# Reshaping a nanobody's interface with a protein adenylyltransferase

The target is a protein adenylyltransferase from Methanopyri: MSRGDVPDWYVKYLRRRYRLFLEYVRRWRYWVRRIAEVIRERVDPRAEVIVFGSVVKGRATGGSDVDVLVVTERARELRPHEVAGIVEEELDLPEDHPFEFHLTTPEGFETRWRRFLDEYERVG

The starting nanobody, numbered sequentially along its chain, is: QVQLQESGGGLVQAGGSLRLSCAASGSNRSINVAGWYRQAPGKQREFVAISNDENAHYAGSVKGRFTISRDNAKNTVYLQMNSLEPEDTAVYYCNVFIGLGEYWGQGTQVTVSA

Predicted complex (target, then binder):
């Protein structure tokens, strides 16, 4: 799209996207520690929180999300969006934050997730 | 990871209509900005339409004939193409932003015969 035709709302969106990258993606370790604290307090004190993807590999760009895997027995009854909602409310995250929540049981982690994860980091 | 599935392309006579669909899977999050681009053989990819929940913006060549829309419950973006002309013949690509990620479809062929 040529520069002369770019609507103001799209420019504002792109500018906001960059600010969110600087706060949340570049500082992802700070934020995932807070996320893990919320999850263990509000969802399951025995939950494991695992980050994977480009941020762990040191290859995050402006278009990168932060993938957060929550390992909990409560995955049998909760959906990822419910866990995300709890975290979003407690930490006052903007609606367009970069954290992608995934949810699995301990069994699901060992039988499904572990073989597909190459580099990951356990939180706290 | 987010994946996009495009559909709805094909062969149509001039004056006809097609509706393209682009469904996003692999995320629980809604699409922020979405758009459609097209590339005819031997030409550069060109802008067709972009939207968010409140606004839409179109290339001049398609304004009044094409409509971008979305169904946020299905994480799907549409392009309704009416009054098609042979010059609309191209591979159409959807582009969506989810979270901070930007994703592109693989493209769907639209061919408009005289």
């Amino acid at each position: 799209m040529s520069r002369g035709d770019v609507p103001d709302w799209y420019v504002k969106y792109l500018r906001r996207r960059y600010r969110l990258f600087l706060e949340y993606v570049r500082r992802w370790r700070y934020w995932v520690r807070r996320i893990a604290e919320v999850i263990r307090e509000r969802v399951d004190p025995r939950a494991e929180v695992i980050v994977f993807g480009s941020v762990v590999k040191g290859r995050a760009t402006g278009g990168s999300d932060v993938d957060v895997l929550v390992v909990t027995e409560r995955a049998r009854e909760l959906r990822p969006h419910e866990v995300a909602g709890i975290v979003e409310e407690e930490l006052d995250l903007p609606e367009d934050h970069p954290f992608e929540f995934h949810l699995t049981t301990p069994e699901g982690f060992e039988t499904r997730w572990r073989r597909f994860l190459d580099e990951y980091e356990r939180v706290g | 990871q987010v994946q996009l599935q495009e559909s709805g392309g094909g062969l149509v006579q001039a004056g006809g209509s097609l509706r393209l669909s682009c469904a996003a899977s692999g995320s629980n999050r809604s699409i922020n900005v979405a758009g459609w681009y097209r590339q005819a053989p031997g030409k550069q990819r060109e802008f067709v339409a972009i939207s968010n929940d409140e606004n839409a913006h179109y290339a001049g060549s398609v304004k009044g004939r094409f409509t971008i829309s979305r169904d946020n419950a299905k994480n799907t973006v549409y392009l309704q193409m009416n009054s098609l002309e042979p010059e609309d013949t191209a591979v159409y690509y959807c582009n969506v932003f989810i979270g901070l990620g930007e994703y592109w479809g693989q493209g769907t062929q639209v061919t408009v015969s005289a």

All structures here are computed rather than measured, so every effect on binding is a prediction.

## The CDR1 and CDR3 loops

Might the variant with alanine in place of the binder's Asn32 be expected to bind more poorly than the starting sequence?

Prediction: No; binding should be similar. Alanine rests against target Tyr13 as asparagine does, which suggests that the amide adds little. The starting design remains the parent sequence, the best so far and the basis for the next variant.

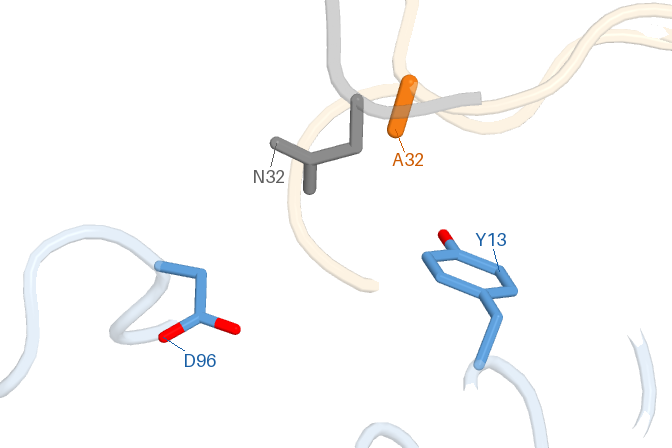
Alanine (orange) in place of Asn32 (gray), with target Tyr13 and Asp96 (blue). Only one of the repeated predictions is pictured each time, with dashes for its possible hydrogen bonds; the text goes by what most predictions agree on, which may be fewer bonds.

Is glycine in place of Arg29, with leucine in place of Gly99, expected to increase affinity?

Prediction: No; a decrease is expected. Arg29 lies against target His97 and hydrogen-bonds to the backbone of His97 and Phe99, whereas glycine holds no lasting contact. The binder's Leu99 meets target Asp65, but a hydrocarbon beside a carboxylate is probably poor compensation.

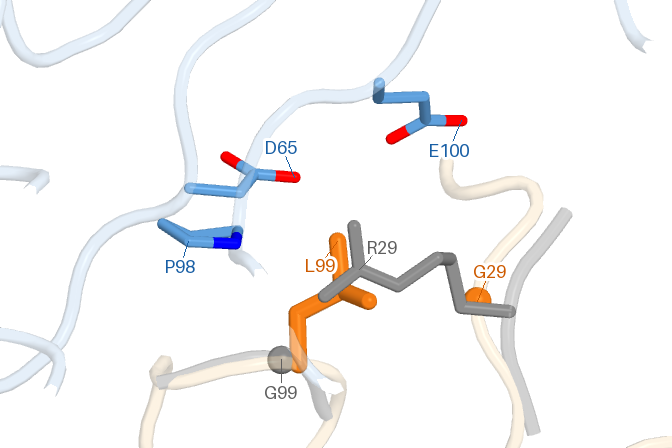
Glycine in place of Arg29 and leucine in place of Gly99, near target Asp65, Pro98 and Glu100, with the old binder overlaid on the new pose.

What does threonine in place of both Asn28 and Gly101 do to affinity?

Prediction: It raises it. Both original residues only graze the target. Thr28 nestles against target Pro80, His81 and Ala84 and hydrogen-bonds to Glu100 through both backbone and side chain, so its methyl and hydroxyl seem to suit this mixed surface. Thr101 hydrogen-bonds to target Asp65 and the Gly63 backbone, and the binder's Arg29 gains a salt bridge to Asp65. Neither substitution can be credited alone, and both enter the parent sequence.

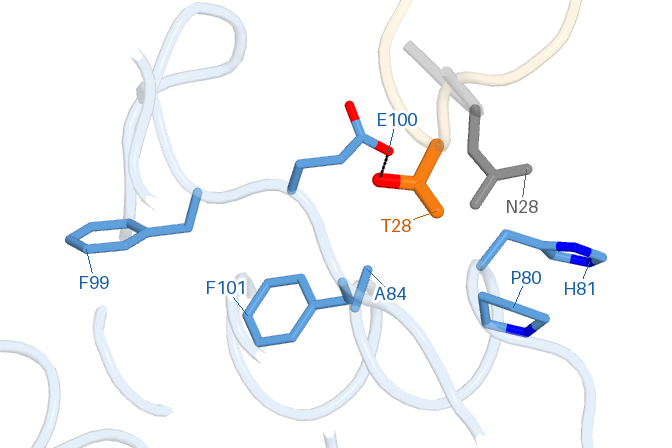
Threonine in place of Asn28, with target Pro80, His81, Ala84 and Glu100.

In terms of binding, is isoleucine in place of Asn32 an improvement or a regression over the parent sequence?

Prediction: An improvement. Isoleucine keeps the contact with target Tyr13 and also reaches Glu95 and Asp96. Since alanine makes no predicted difference here in the starting design, the gain probably comes from added nonpolar bulk rather than removal of the amide. Ile32 is carried forward.

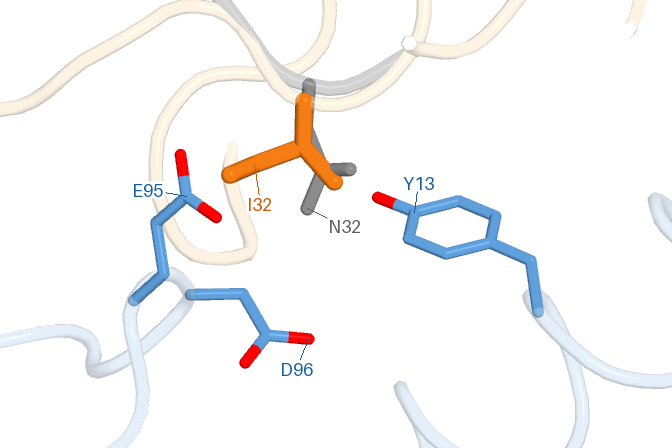
Isoleucine in place of Asn32, with target Tyr13, Glu95 and Asp96.

Assuming a variant were built with serine in place of Thr28 and phenylalanine in place of Leu100, would it beat the parent sequence at binding?

Prediction: Probably not; it would fall far short. Serine, lacking threonine's methyl, merely brushes target His81 and gives up the bonds to Glu100. Phenylalanine keeps leucine's contacts and adds target Val25 and Gly62 through Ser64, but the binder's Arg29 loses its salt bridge to target Asp65. Broader contact at one position can come with losses elsewhere.

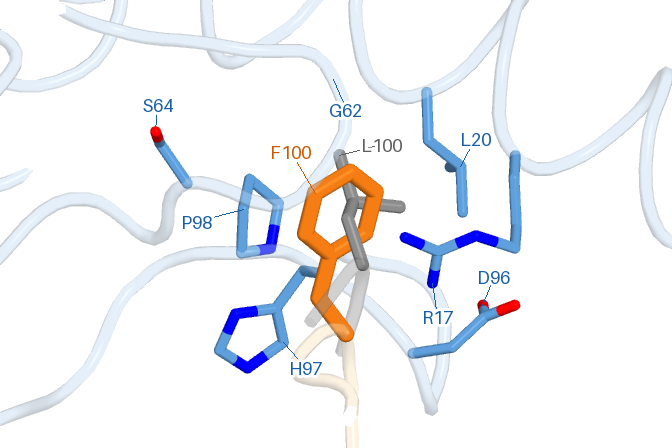
Phenylalanine in place of Leu100, with target Arg17, Leu20, Ser64 and Pro98.

## Around the target's Tyr13

Might the variant with methionine in place of Val33 be expected to bind more poorly?

Prediction: Yes, much poorer binding is expected. Methionine retains valine's contacts with target Tyr10 and Tyr13 and adds Trp9, so local contacts do not explain the drop. The longer side chain may nudge CDR1, since the binder's Thr28 and Arg29 lose hydrogen bonds to target Glu100 and Pro98, respectively.

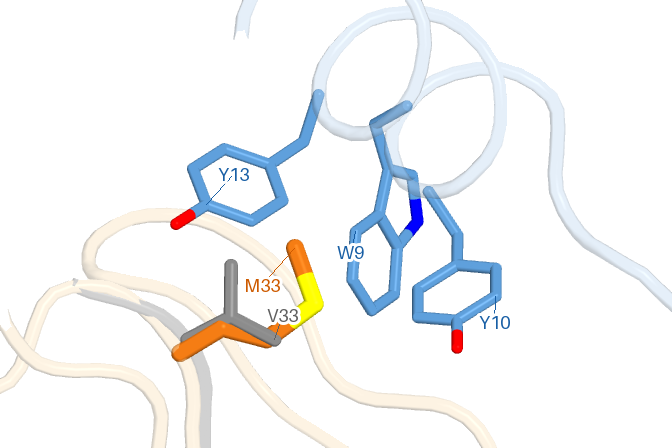
Methionine in place of Val33, with target Trp9, Tyr10 and Tyr13.

Is valine in place of Thr28, with glutamate in place of Phe97, expected to increase affinity?

Prediction: No; a large decrease is expected. Valine resembles threonine in shape but has no hydroxyl, and it keeps target Pro80 and His81 while losing Ala84, Phe101 and the bonds to Glu100. In CDR3, Phe97 leans on target Tyr13 and Arg17; glutamate hydrogen-bonds to the first and forms a salt bridge with the second. These new bonds apparently cannot repay what the pair removes.

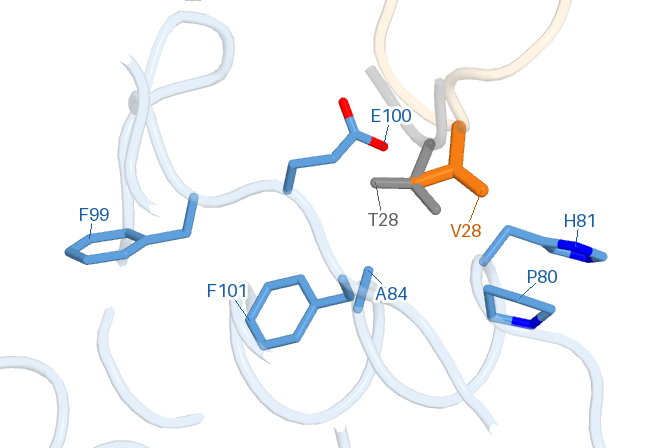
Valine in place of Thr28, with target Pro80, His81, Ala84 and Glu100.

What does threonine in place of Ile32, with glutamate in place of Gly99, do to affinity?

Prediction: It lowers it sharply. The variant cannot be placed reliably on the target, so its contacts are unknown. In the parent sequence, Ile32 touches target Tyr13, Glu95 and Asp96, and Gly99 also lies near Asp96. Lost packing and repulsion between acids are both plausible causes.

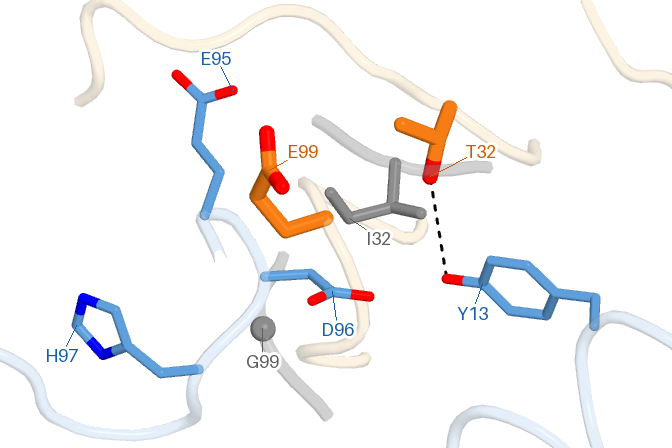
Threonine in place of Ile32 and glutamate in place of Gly99, with target Tyr13, Glu95, Asp96 and His97.

## CDR1 and the target's acidic residues

For binding, is threonine in place of Ser27 an improvement or a regression?

Prediction: Neither; it performs on par. Either residue offers a hydroxyl to target Glu100, and the extra methyl finds no new partner. The parent sequence keeps serine.

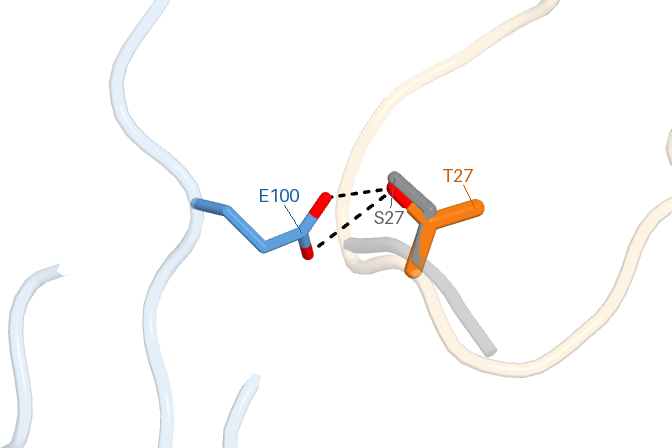
Threonine in place of Ser27, with target Glu100.

If built, would a variant with serine in place of Arg29 and histidine in place of Gly99 bind better than the parent sequence?

Prediction: Probably not; it would be far weaker. Arg29 forms salt bridges with target Asp65 and Glu100, while the short, neutral serine scarcely reaches Glu100. The binder's His99 touches target Asp65 and hydrogen-bonds to Glu100 and the His97 backbone, yet seems no substitute for arginine. The binder's Thr28 also loses part of its hold.

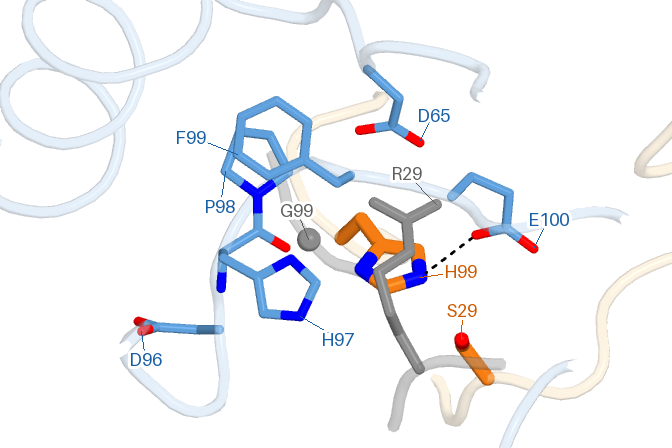
Serine in place of Arg29 and histidine in place of Gly99, with target Asp65, His97 and Glu100.

Might the variant with threonine in place of Ser27 and arginine in place of Ser30 be expected to bind more poorly?

Prediction: No; it should bind better. Ser30 hardly meets target Glu95, but the long, positive arginine lies along it and forms a salt bridge. Thr27 keeps the bond to target Glu100 and adds one from its backbone to His81. Because Thr27 alone is neutral, Arg30 probably supplies the gain, though the two may cooperate. Both join the parent sequence.

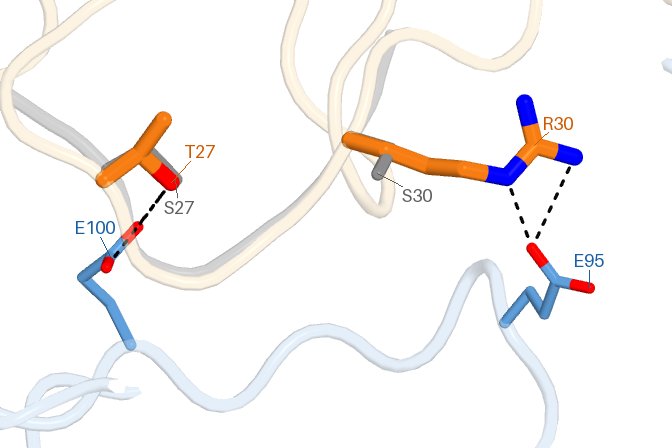
Threonine in place of Ser27 and arginine in place of Ser30, with target Glu95 and Glu100.

## CDR2 and the target's Trp9

Is proline in place of Ser51, with arginine in place of Asn55, expected to increase affinity?

Prediction: No; a steep decrease is expected. Ser51 only skims target Trp9, and proline settles against Tyr10 instead. Asn55 rests on target Trp9, whereas arginine finds no stable partner. The binder shifts on the target, perhaps because proline constrains the backbone or because arginine fits poorly.

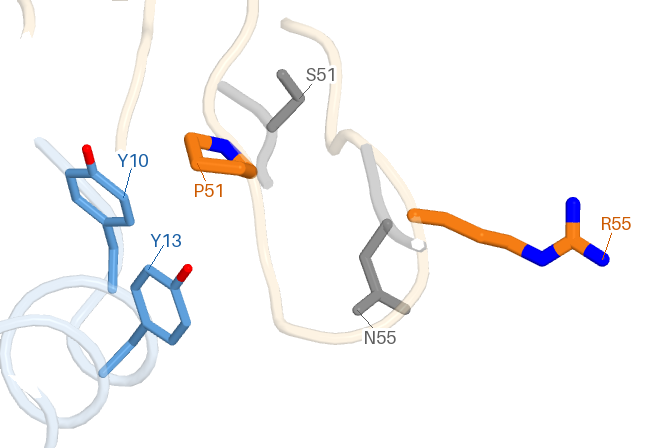
Proline in place of Ser51 and arginine in place of Asn55, with target Tyr10 and Tyr13 and the old binder overlaid on the new pose.

## Around the target's His81 and Glu100

What does asparagine in place of Thr28, with tyrosine in place of Phe97, do to affinity?

Prediction: It lowers it. Asparagine touches and hydrogen-bonds to target His81 but gives up threonine's wider packing and its bonds to Glu100. Tyrosine preserves the ring's contacts with target Tyr13 and Arg17 and adds a hydrogen bond to Tyr10. The lost contacts point toward position 28, although neither substitution is tested alone.

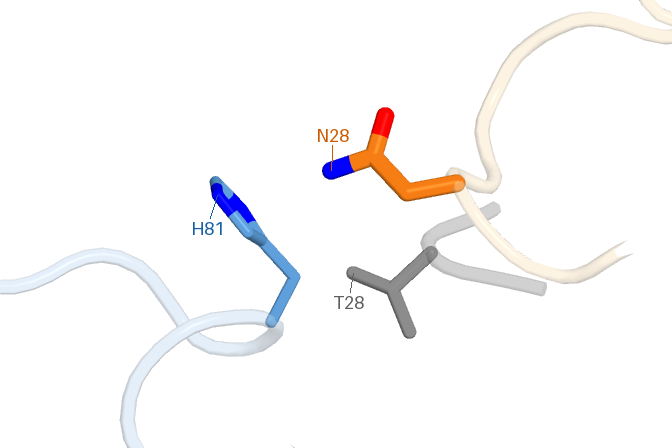
Asparagine in place of Thr28, near target His81, with the old binder overlaid on the new pose.

In terms of binding, is histidine in place of Thr27 an improvement or a regression?

Prediction: A regression. Threonine's hydrogen bonds to target His81 and Glu100 disappear, and the neighboring binder residue Thr28 also loses a bond to Glu100. A small hydroxyl side chain seems to fit beside this carboxylate better than a bulky ring.

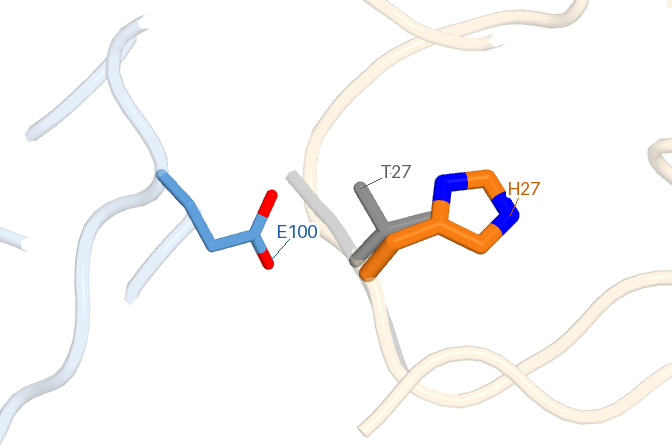
Histidine in place of Thr27, with target Glu100.

Assuming a variant were built with isoleucine in place of Arg29 and methionine in place of Asn52, would it bind better than the parent sequence?

Prediction: Probably not; it would fall far behind. No trustworthy arrangement of the complex emerges. Isoleucine cannot reproduce arginine's salt bridges to target Asp65 and Glu100, a likely cost. The effect of replacing Asn52, which sits against target Trp9, remains unknown.

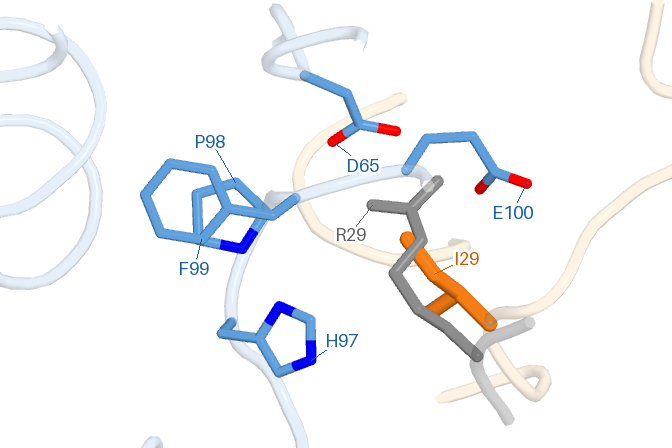
Isoleucine in place of Arg29, with target Asp65, His97 and Glu100.

## The nonpolar contacts of CDR3 and CDR2

Might the variant with isoleucine in place of Thr28 and phenylalanine in place of Leu100 be expected to bind more poorly?

Prediction: Yes, poorer binding is expected. Of threonine's target partners, isoleucine keeps only His81. Phenylalanine adds target Gly63 and Ser64 to leucine's contacts. As in the earlier variant with this ring, the binder's Arg29 loses its salt bridge to target Asp65, hinting that phenylalanine crowds that loop.

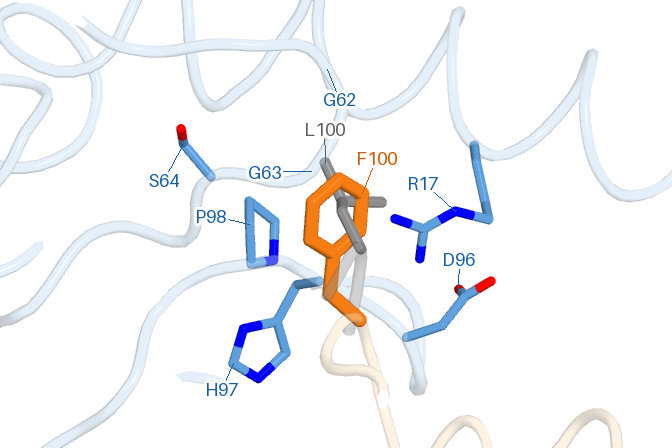
Phenylalanine in place of Leu100, with target Arg17, Gly63, Ser64 and Pro98.

Is alanine in place of Ile50, with threonine in place of Leu100, expected to increase affinity?

Prediction: No; a decrease is expected. Alanine gives up most of isoleucine's packing against target Met1, Trp9 and Tyr10. Threonine keeps target Arg17 and Leu20 and hydrogen-bonds to the Ser64 backbone, but no longer reaches Phe21 or Pro98. Both substitutions shrink a nonpolar contact, and either could explain the loss.

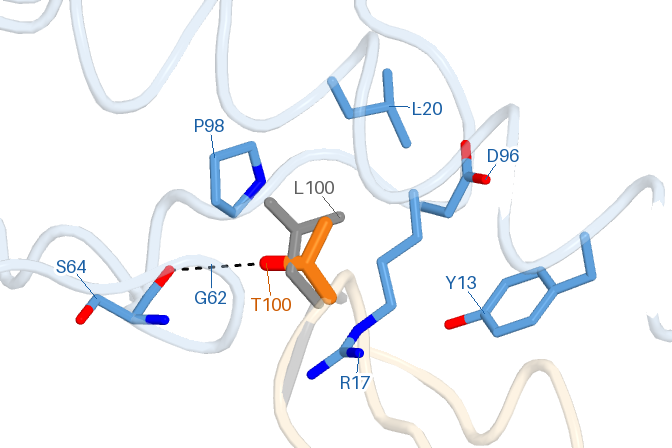
Threonine in place of Leu100, with target Arg17, Leu20, Ser64 and Pro98.

What does leucine in place of Ile50 do to affinity?

Prediction: Nothing meaningful; affinity holds steady. Leucine covers target Met1, Trp9 and Tyr10 as isoleucine does, and also touches Pro7. This nonpolar patch seems to accept either shape, and Ile50 stays.

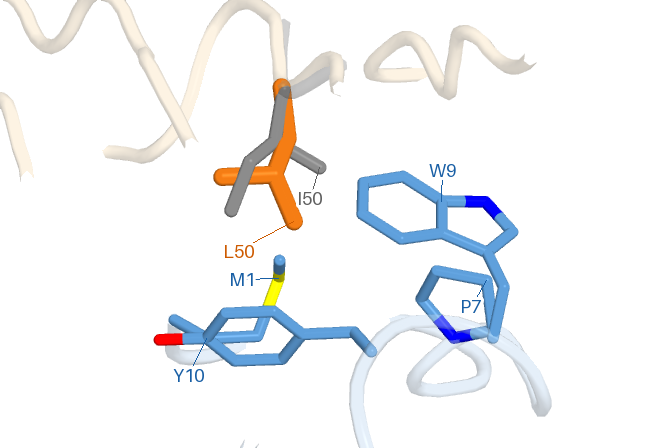
Leucine in place of Ile50, with target Met1, Pro7, Trp9 and Tyr10.

## Between the target's Asp65 and Glu100

For binding, is serine in place of Arg29, on its own, an improvement or a regression?

Prediction: A large regression. Serine hydrogen-bonds to target Glu100 but loses the salt bridges to Asp65 and Glu100, the packing against His97 and the bond to the Pro98 backbone. This variant isolates Arg29 and suggests that its charge and reach matter more than polarity alone.

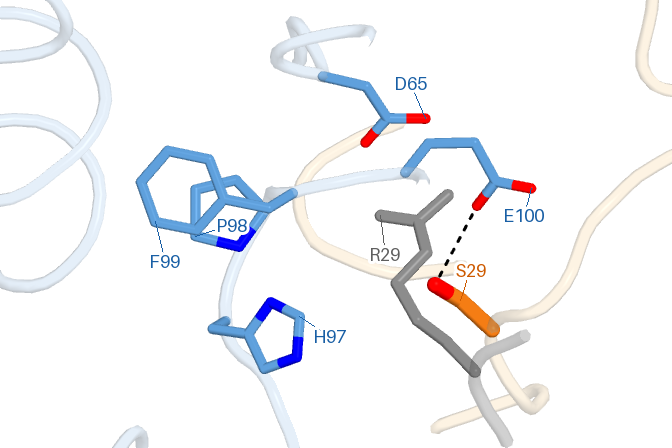
Serine in place of Arg29, with target Asp65, His97, Pro98 and Glu100.

## The whole interface

The best design carries Thr27, Thr28, Arg30, Ile32 and Thr101, and is predicted to bind far better than the starting nanobody.

Its sequence is: QVQLQESGGGLVQAGGSLRLSCAASGTTRRIIVAGWYRQAPGKQREFVAISNDENAHYAGSVKGRFTISRDNAKNTVYLQMNSLEPEDTAVYYCNVFIGLTEYWGQGTQVTVSA

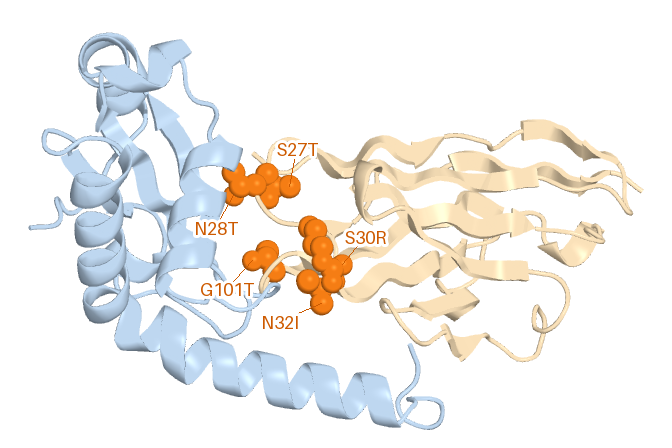
The final complex, with the target pale blue, the binder pale orange and side chains that differ from the start as orange spheres.

The predictions favor a CDR1 that meets the target's acids with positive charges and hydroxyls. Arg29 bridges target Asp65 and Glu100, and Arg30 pairs with target Glu95. Position 27 accepts serine or threonine beside target Glu100. Threonine appears best at 28, where it both packs and hydrogen-bonds, and Thr101 in CDR3 adds a bond to target Gly63, though neither position is tested alone.

Elsewhere they favor nonpolar side chains of fitting size. Ile32, Val33 and Phe97 gather around target Tyr13, isoleucine or leucine at 50 covers target Met1, Trp9 and Tyr10, and Leu100 sits among target Arg17, Leu20, Phe21 and Pro98.

They argue most directly against removing Arg29, lengthening Val33 to methionine or placing histidine at 27. Paired substitutions also suggest caution about replacing Thr28, Phe97, Gly99 or Leu100, or combining proline at 51 with arginine at 55. A new contact is rarely predicted to pay if it loosens CDR1's hold on the target's Asp65 and Glu100.